Interviewer: The target is a bacterial DUF1642 domain-containing protein: MKLRNEIEPDFETAEKRYPEVLKLILDYTEWCDEHGDEDSSEYKKLEDKLHTMTGKEMSRFNLWEWWEGEGAEYLSFNISLPDPQRIEGITKDELAEIVRRMSTFEIPDPNDQSFKGMFYNYICSGSDYFLDFLKMNFKGYHIKLFQSYKDKDGNYYEYSQEEITDTLWKGGRNHNTVKK

The starting minibinder is: MNLRFQILKLIFEAIEEGNPEAYALAGRLFGMLKAIKARGNRQTEKEHDAVEKSIAEIKEELKAYKRERRR

Here is the predicted structure of the unmutated complex.
Amino acid sequence: MKLRNEIEPDFETAEKRYPEVLKLILDYTEWCDEHGDEDSSEYKKLEDKLHTMTGKEMSRFNLWEWWEGEGAEYLSFNISLPDPQRIEGITKDELAEIVRRMSTFEIPDPNDQSFKGMFYNYICSGSDYFLDFLKMNFKGYHIKLFQSYKDKDGNYYEYSQEEITDTLWKGGRNHNTVKK
Amino acid sequence: MNLRFQILKLIFEAIEEGNPEAYALAGRLFGMLKAIKARGNRQTEKEHDAVEKSIAEIKEELKAYKRERRR
């Protein structure tokens, strides 16, 4: 199901930013390998540049140790992709589609080299994008909906897609805009 | 995060490495994910703990591999 444009991840903007963001990340790593960055001056320049490009607070990201995390490409994508928005009038069907995407067990097709082909499945279940969307837009959001819980008999349970959707829907949508 | 999300995140990290050993890890992780899905929403403590241990072992193996690539 296709969602409204303001709900769909903004791949157009991400793709426009991604090549330069990736280059900046990799160039900083190479520079540090050759020269070091003892006073973090080059790191701060990188943060300022990426902030200017994206409007994002770069303290959210680790721009140096990407090999210990998501890798340079997924890091650059996360930096490049505009954050999710608070959306008025979200329907239950739209919520169910988001929850369905988050439960997808698909990986990228290695034969699809398009930008969306590389990152669509990652957005759905590998990144925090849709979790952040749900947190922003639904009063009933709690991270426990996406965790295993142990019952009294010692068994582990996870909420189903239907249980997650119903819980979020019954909790209501956030109607208040974030101030003026 | 539940085991499904942990496994998916590691699959994506392994794919990002792009070498034969990382692909083998991604394959093992995908097999684990399918087994969890086949069990439905319920796992015994023994089943859950075995998966959690395997996740930790694969995570350390992948982490060591990422450190080598960085060099």
């Amino acid at each position: 199901m296709k969602l409204r444009n303001e709900i769909e991840p903004d791949f157009e903007t991400a793709e426009k930013r991604y090549p330069e963001v990736l280059k900046l990340i990799l160039d900083y790593t190479e520079w540090c390998d050759e020269h070091g960055d003892e006073d973090s001056s080059e790191y701060k320049k990188l943060e300022d540049k990426l902030h200017t490009m994206t409007g994002k607070e770069m303290s959210r990201f680790n721009l140096w140790e990407w090999w210990e995390g998501e890798g340079a490409e997924y890091l650059s994508f996360n930096i490049s992709l505009p954050d999710p928005q608070r959306i008025e009038g979200i329907t239950k069907d739209e919520l169910a589609e988001i929850v369905r995407r988050m439960s997808t067990f698909e990986i990228p097709d290695p034969n699809d080299q398009s930008f969306k082909g590389m990152f669509y499945n990652y957005i759905c279940s590998g990144s925090d994008y849709f979790l952040d969307f749900l947190k922003m837009n639904f009063k009933g959001y709690h991270i426990k909906l996406f965790q295993s819980y142990k019952d009294k008999d010692g068994n582990y349970y996870e909420y189903s897609q239907e249980e997650i959707t119903d819980t979020l829907w019954k909790g209501g949508r956030n109607h208040n805009t974030v101030k003026k | 995060m539940n085991l499904r999300f942990q496994i998916l995140k590691l699959i994506f990290e392994a794919i990002e490495e792009g070498n034969p050993e990382a692909y083998a890890l991604a394959g093992r992780l995908f097999g684990m994910l399918k087994a969890i899905k086949a069990r439905g929403n319920r796992q015994t403590e023994k089943e859950h703990d075995a998966v959690e241990k395997s996740i930790a072992e694969i995570k350390e193996e992948l982490k060591a591999y990422k450190r080598e690539r960085r060099r």

Designer: All structures and binding outcomes here come from computation, not measurement.

Interviewer: The first design makes the binder mutation E45I. What does Glu45 touch?

Designer: From helix 3, it lies against the target's Tyr156 and forms a salt bridge with Lys150. With isoleucine, the design is less likely to bind, by the model. No reliable pose emerges, so I can only suspect that the lost charge pairing matters.

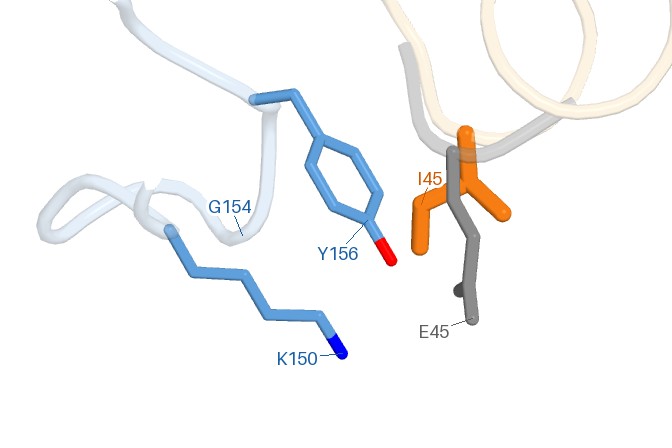
E45I near the target's Lys150 and Tyr156, with the old side chain gray, the new one orange and target residues blue. Here and below, any dashes link polar atoms that lie close in one sampled model; the text follows the consensus of the predictions, so the two can differ.

Interviewer: What about R4N, N41K and E45Y together?

Designer: Besides Glu45, this replaces Arg4, which pairs with the target's Glu158 and touches Phe105, and loop residue Asn41, which bonds backbone to backbone with Glu158. The modelled interaction gets far weaker, and the binder's placement is uncertain. Two salt-bridging side chains go at once, but I can't divide the blame.

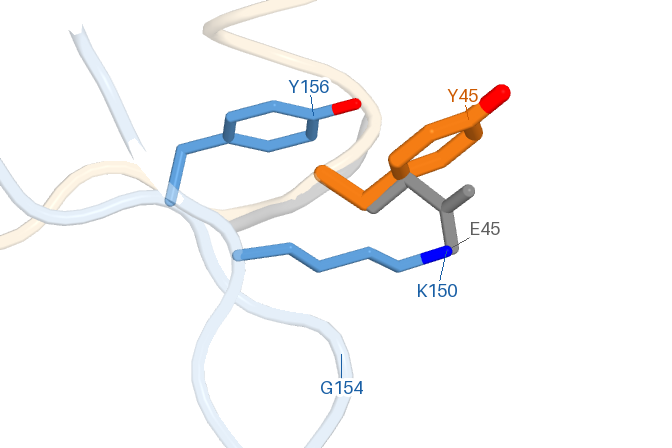
E45Y beside the target's Lys150, Gly154 and Tyr156.

Interviewer: And K9D with L33K?

Designer: Lys9, in helix 1, touches the target's Gly126 and pairs with Asp128. Leu33, in helix 2, rests on its Phe105. The design is inferior by the score. Asp9 only grazes the target's Ser125, while Lys33 hydrogen-bonds to the Ser103 backbone. Trading a hydrophobic contact for a charge may hurt, though neither mutation is isolated.

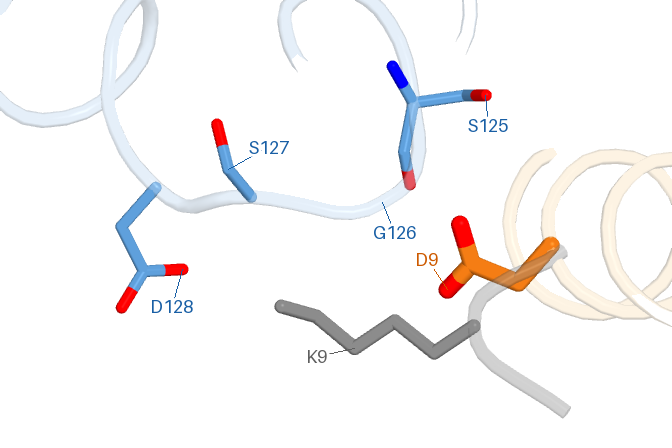
K9D near the target's Ser125, Gly126 and Asp128.

Interviewer: What happens with E13T?

Designer: Glu13, in helix 1, sits against the target's Gly69. The modelled interaction weakens. Thr13 makes no lasting contact, and the binder's Ile15 leaves the target's Ile107. Threonine may be too short, and its branching suits helices poorly.

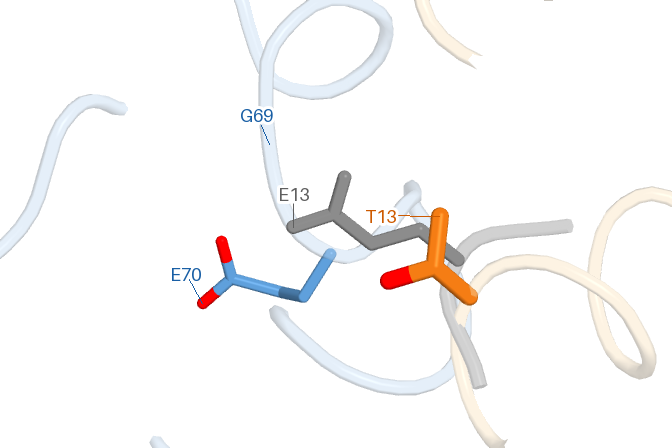
E13T beside the target's Gly69 and Glu70.

Interviewer: How does K9H fare alone?

Designer: It replaces the lysine that pairs with the target's Asp128, and the model finds binding less likely. His9 touches Gly126 and hydrogen-bonds to its backbone, but the salt bridge is gone. In this setting, a mostly neutral ring seems not to make up for it.

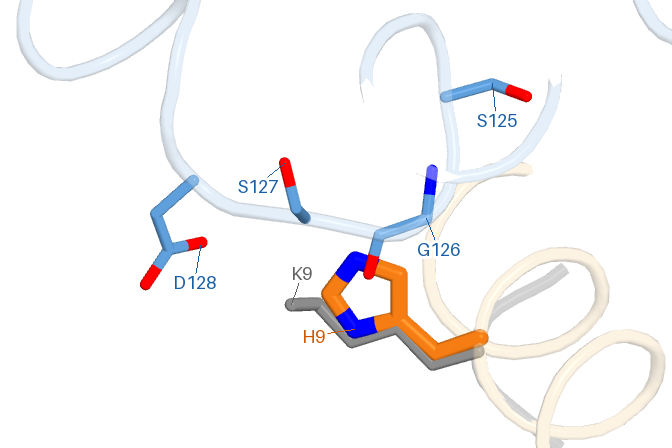
K9H near the target's Gly126 and Asp128.

Interviewer: Take R42M, T44S and R70L.

Designer: In the binder's loop, Arg42 touches the target's Asn155 and hydrogen-bonds to Tyr157, while Thr44 just brushes Asn155 and Tyr156. Arg70, in helix 3, pairs with the target's Asp33 and lies on Trp64 and Trp67. By the score, this combination is inferior, with no dependable pose. Arginine offers both charge and a flat face for aromatic rings, so either loss could matter.

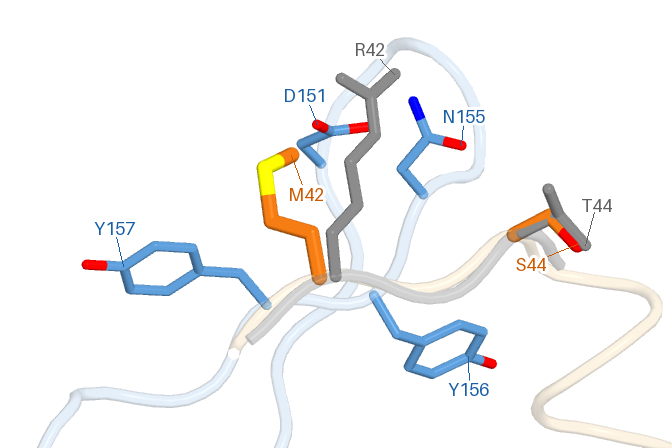
R42M and T44S near the target's Asn155, Tyr156 and Tyr157.

Interviewer: What do A26L and K66L do?

Designer: Ala26, in helix 2, has no regular target contact. Lys66, in helix 3, lies along the target's Trp67 and Glu68 and hydrogen-bonds to the Gly69 backbone. The design is far less likely to bind, by the model, and its pose is unresolved. Leucine's side chain cannot make that bond, but extra bulk at 26 might also disturb the fold.

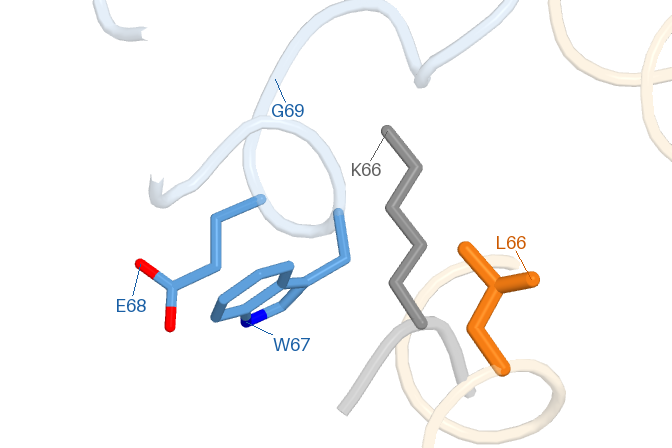
K66L beside the target's Trp67, Glu68 and Gly69.

Interviewer: And A38E, H48R and K66R?

Designer: Ala38, in helix 2, makes no consistent target contact. His48, in helix 3, rests on the target's Tyr156, and Lys66 is as just described. The modelled interaction gets much weaker, again without a trustworthy pose. Keeping a positive charge at 66 doesn't protect this combination, though any of the mutations could be responsible.

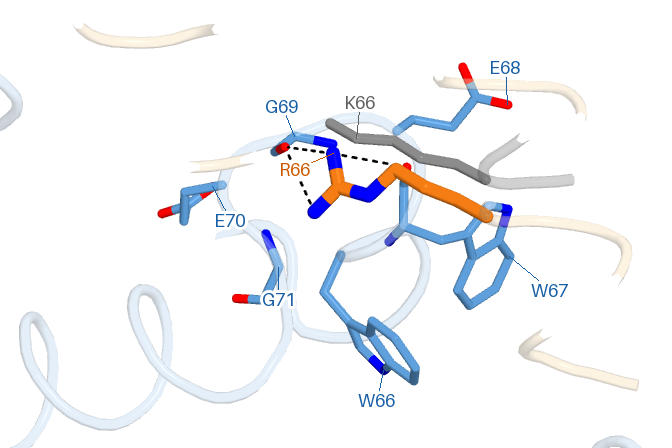
K66R near the target's Trp67, Glu68 and Gly69.

Interviewer: What about R4Q, K9D and F12P, all in helix 1?

Designer: Arg4 and Lys9 pair with the target's Glu158 and Asp128. Phe12 spreads across its Tyr74, Pro108, Asn121, Tyr122 and Gly126. This design is far superior by the score and replaces the start as the incumbent.

Gln4 hydrogen-bonds to Glu158 through both side chain and backbone, and Asp9 touches Gly126. Pro12 nestles against Tyr74, Asn121 and Tyr122, with a backbone hydrogen bond to Tyr74. The binder's Leu3 also bonds to Glu158, Phe5 reaches the target's Ile164, and Leu8 reaches Ser103.

Proline usually disrupts helices, but its compact ring may let this one sit closer. No mutation earns the credit alone, and those last three contacts also appear in the inferior design containing K9D.

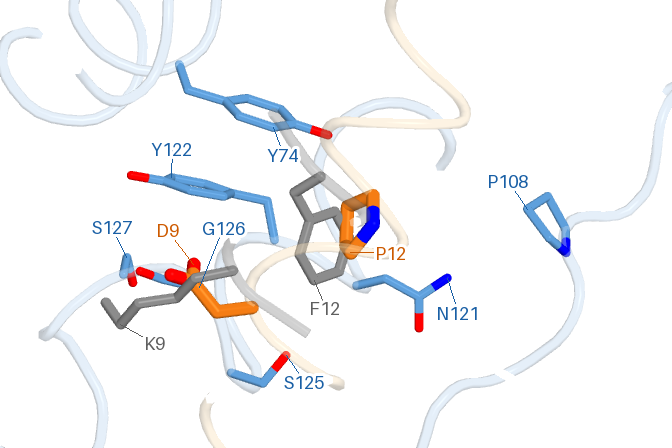
F12P and K9D near the target's Tyr74, Asn121, Tyr122 and Gly126.

Interviewer: On that incumbent, what do E13Q and F30L do?

Designer: Glu13 now touches the target's Tyr74, and Phe30, in helix 2, touches Phe105. The model rates binding more likely, so both mutations carry forward. Gln13 and Leu30 keep the same partners, leaving the gain unexplained by contacts. Glutamine may help by keeping its reach while shedding negative charge near the target's Glu70.

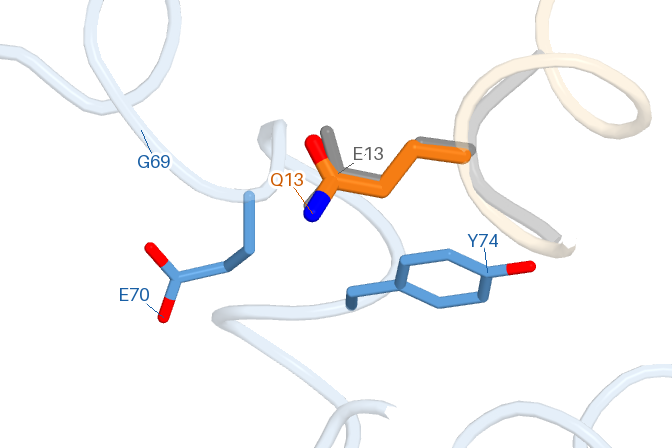
E13Q near the target's Gly69, Glu70 and Tyr74.

Interviewer: And A24R?

Designer: Ala24, in helix 2, has no stable contact with the target. The score is about level, so the incumbent stays. Arg24 finds no partner either, probably because this position lies away from the interface.

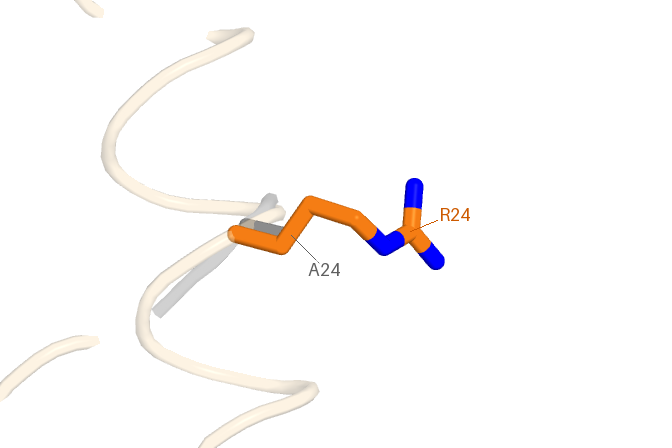
A24R, with no target residue close enough to be drawn.

Interviewer: What happens with E16M?

Designer: Glu16, in helix 1, touches the target's Tyr74 but sits close to the like charge of Glu73. The modelled interaction gets stronger, making this the incumbent. Met16 lies against Glu73, Tyr74 and Met118. It probably both relieves repulsion and adds flexible hydrophobic packing.

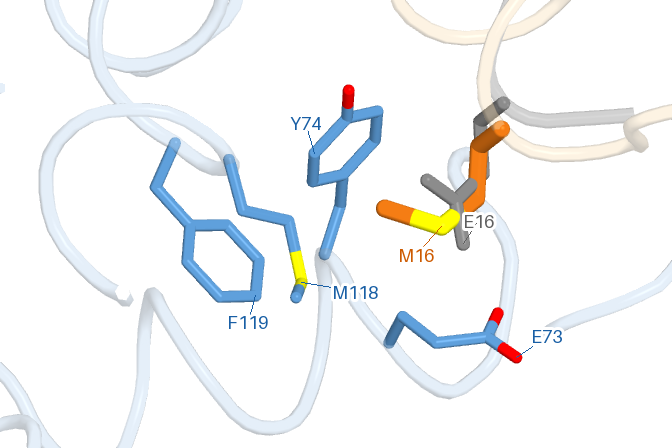
E16M beside the target's Glu73, Tyr74 and Met118.

Interviewer: How does L3A fare?

Designer: Leu3, early in helix 1, hydrogen-bonds through its backbone to the target's Glu158. The design is about as likely to bind, by the model, and the incumbent stands. Ala3 hardly meets Glu158, Gln4 loses its backbone bond there, and the binder's Lys63 loses a salt bridge to the target's Glu68. Those contacts appear dispensable.

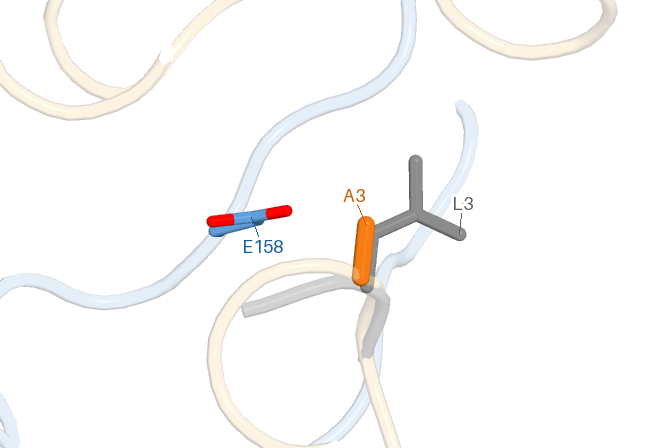
L3A beside the target's Glu158.

Interviewer: What about D9M?

Designer: Asp9 rests against the target's Gly126. The modelled interaction is essentially unchanged, so aspartate stays. Met9 touches the same glycine, suggesting that the incumbent needs no particular charge here.

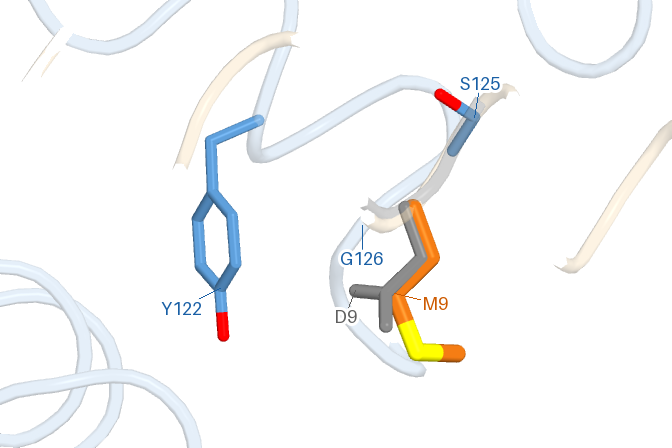
D9M near the target's Tyr122, Ser125 and Gly126.

Interviewer: And Q43L?

Designer: Loop residue Gln43 bonds backbone to backbone with the target's Tyr156. The design comes out roughly even by the score, and the incumbent remains. Leu43 keeps the bond, which presumably explains why the side chain matters little.

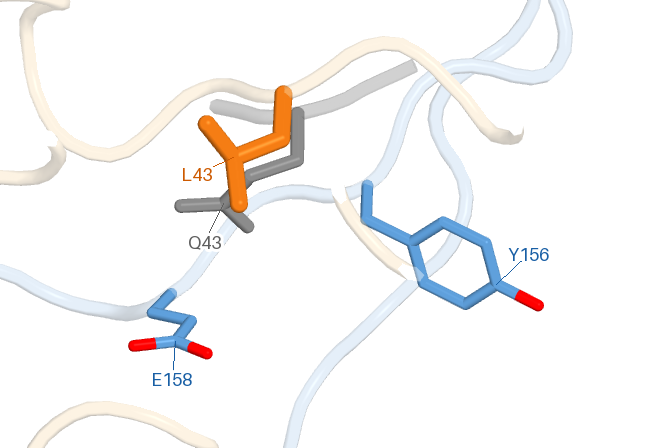
Q43L near the target's Tyr156 and Glu158.

Interviewer: Which design is best overall?

Designer: The one carrying R4Q, K9D, F12P, E13Q, E16M and F30L. It is far more likely to bind than the start, by the model, and its interface is predicted with confidence.

Its sequence is: MNLQFQILDLIPQAIMEGNPEAYALAGRLLGMLKAIKARGNRQTEKEHDAVEKSIAEIKEELKAYKRERRR

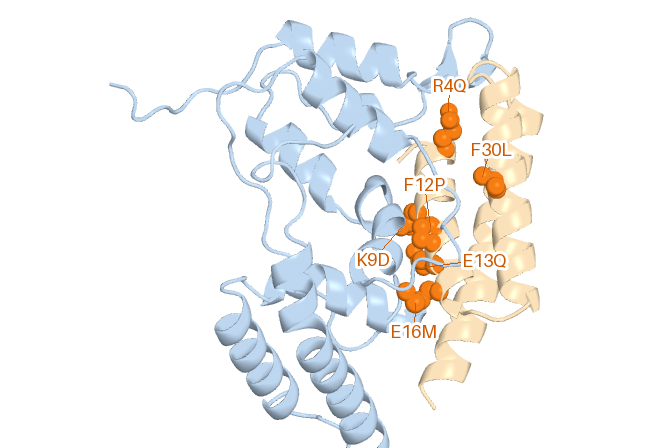
The final complex, with the target pale blue, the binder pale orange and side chains that differ from the start as orange spheres.

Interviewer: What does this target want from a binder?

Designer: The predictions favor a largely uncharged contact face on helix 1. The binder's Phe5 meets the target's Met102, Phe146 and Ile164, while Leu8, Ile11 and Ile15 gather on Phe105. Around the target's Tyr74, they favor compact Pro12, neutral Gln13 and hydrophobic Met16, although only methionine's benefit is isolated. Gln4 supplies a polar partner for the target's Glu158.

Backbone hydrogen bonds join binder positions 2, 41 and 43 to the target's Phe146, Glu158 and Tyr156. On helix 3, the predictions favor keeping acidic Glu45 opposite the target's Lys150. They also favor basic Lys66, Arg67 and Arg70 around its Trp67, Glu68 and Asp33, though that rests on contacts and combined mutations.

They disfavor an acid at binder position 16, threonine at 13 and losing the charge at 45. Once helix 1 carries its mutations, positions 3, 9, 24 and 43 tolerate the substitutions tried, with no predicted gain.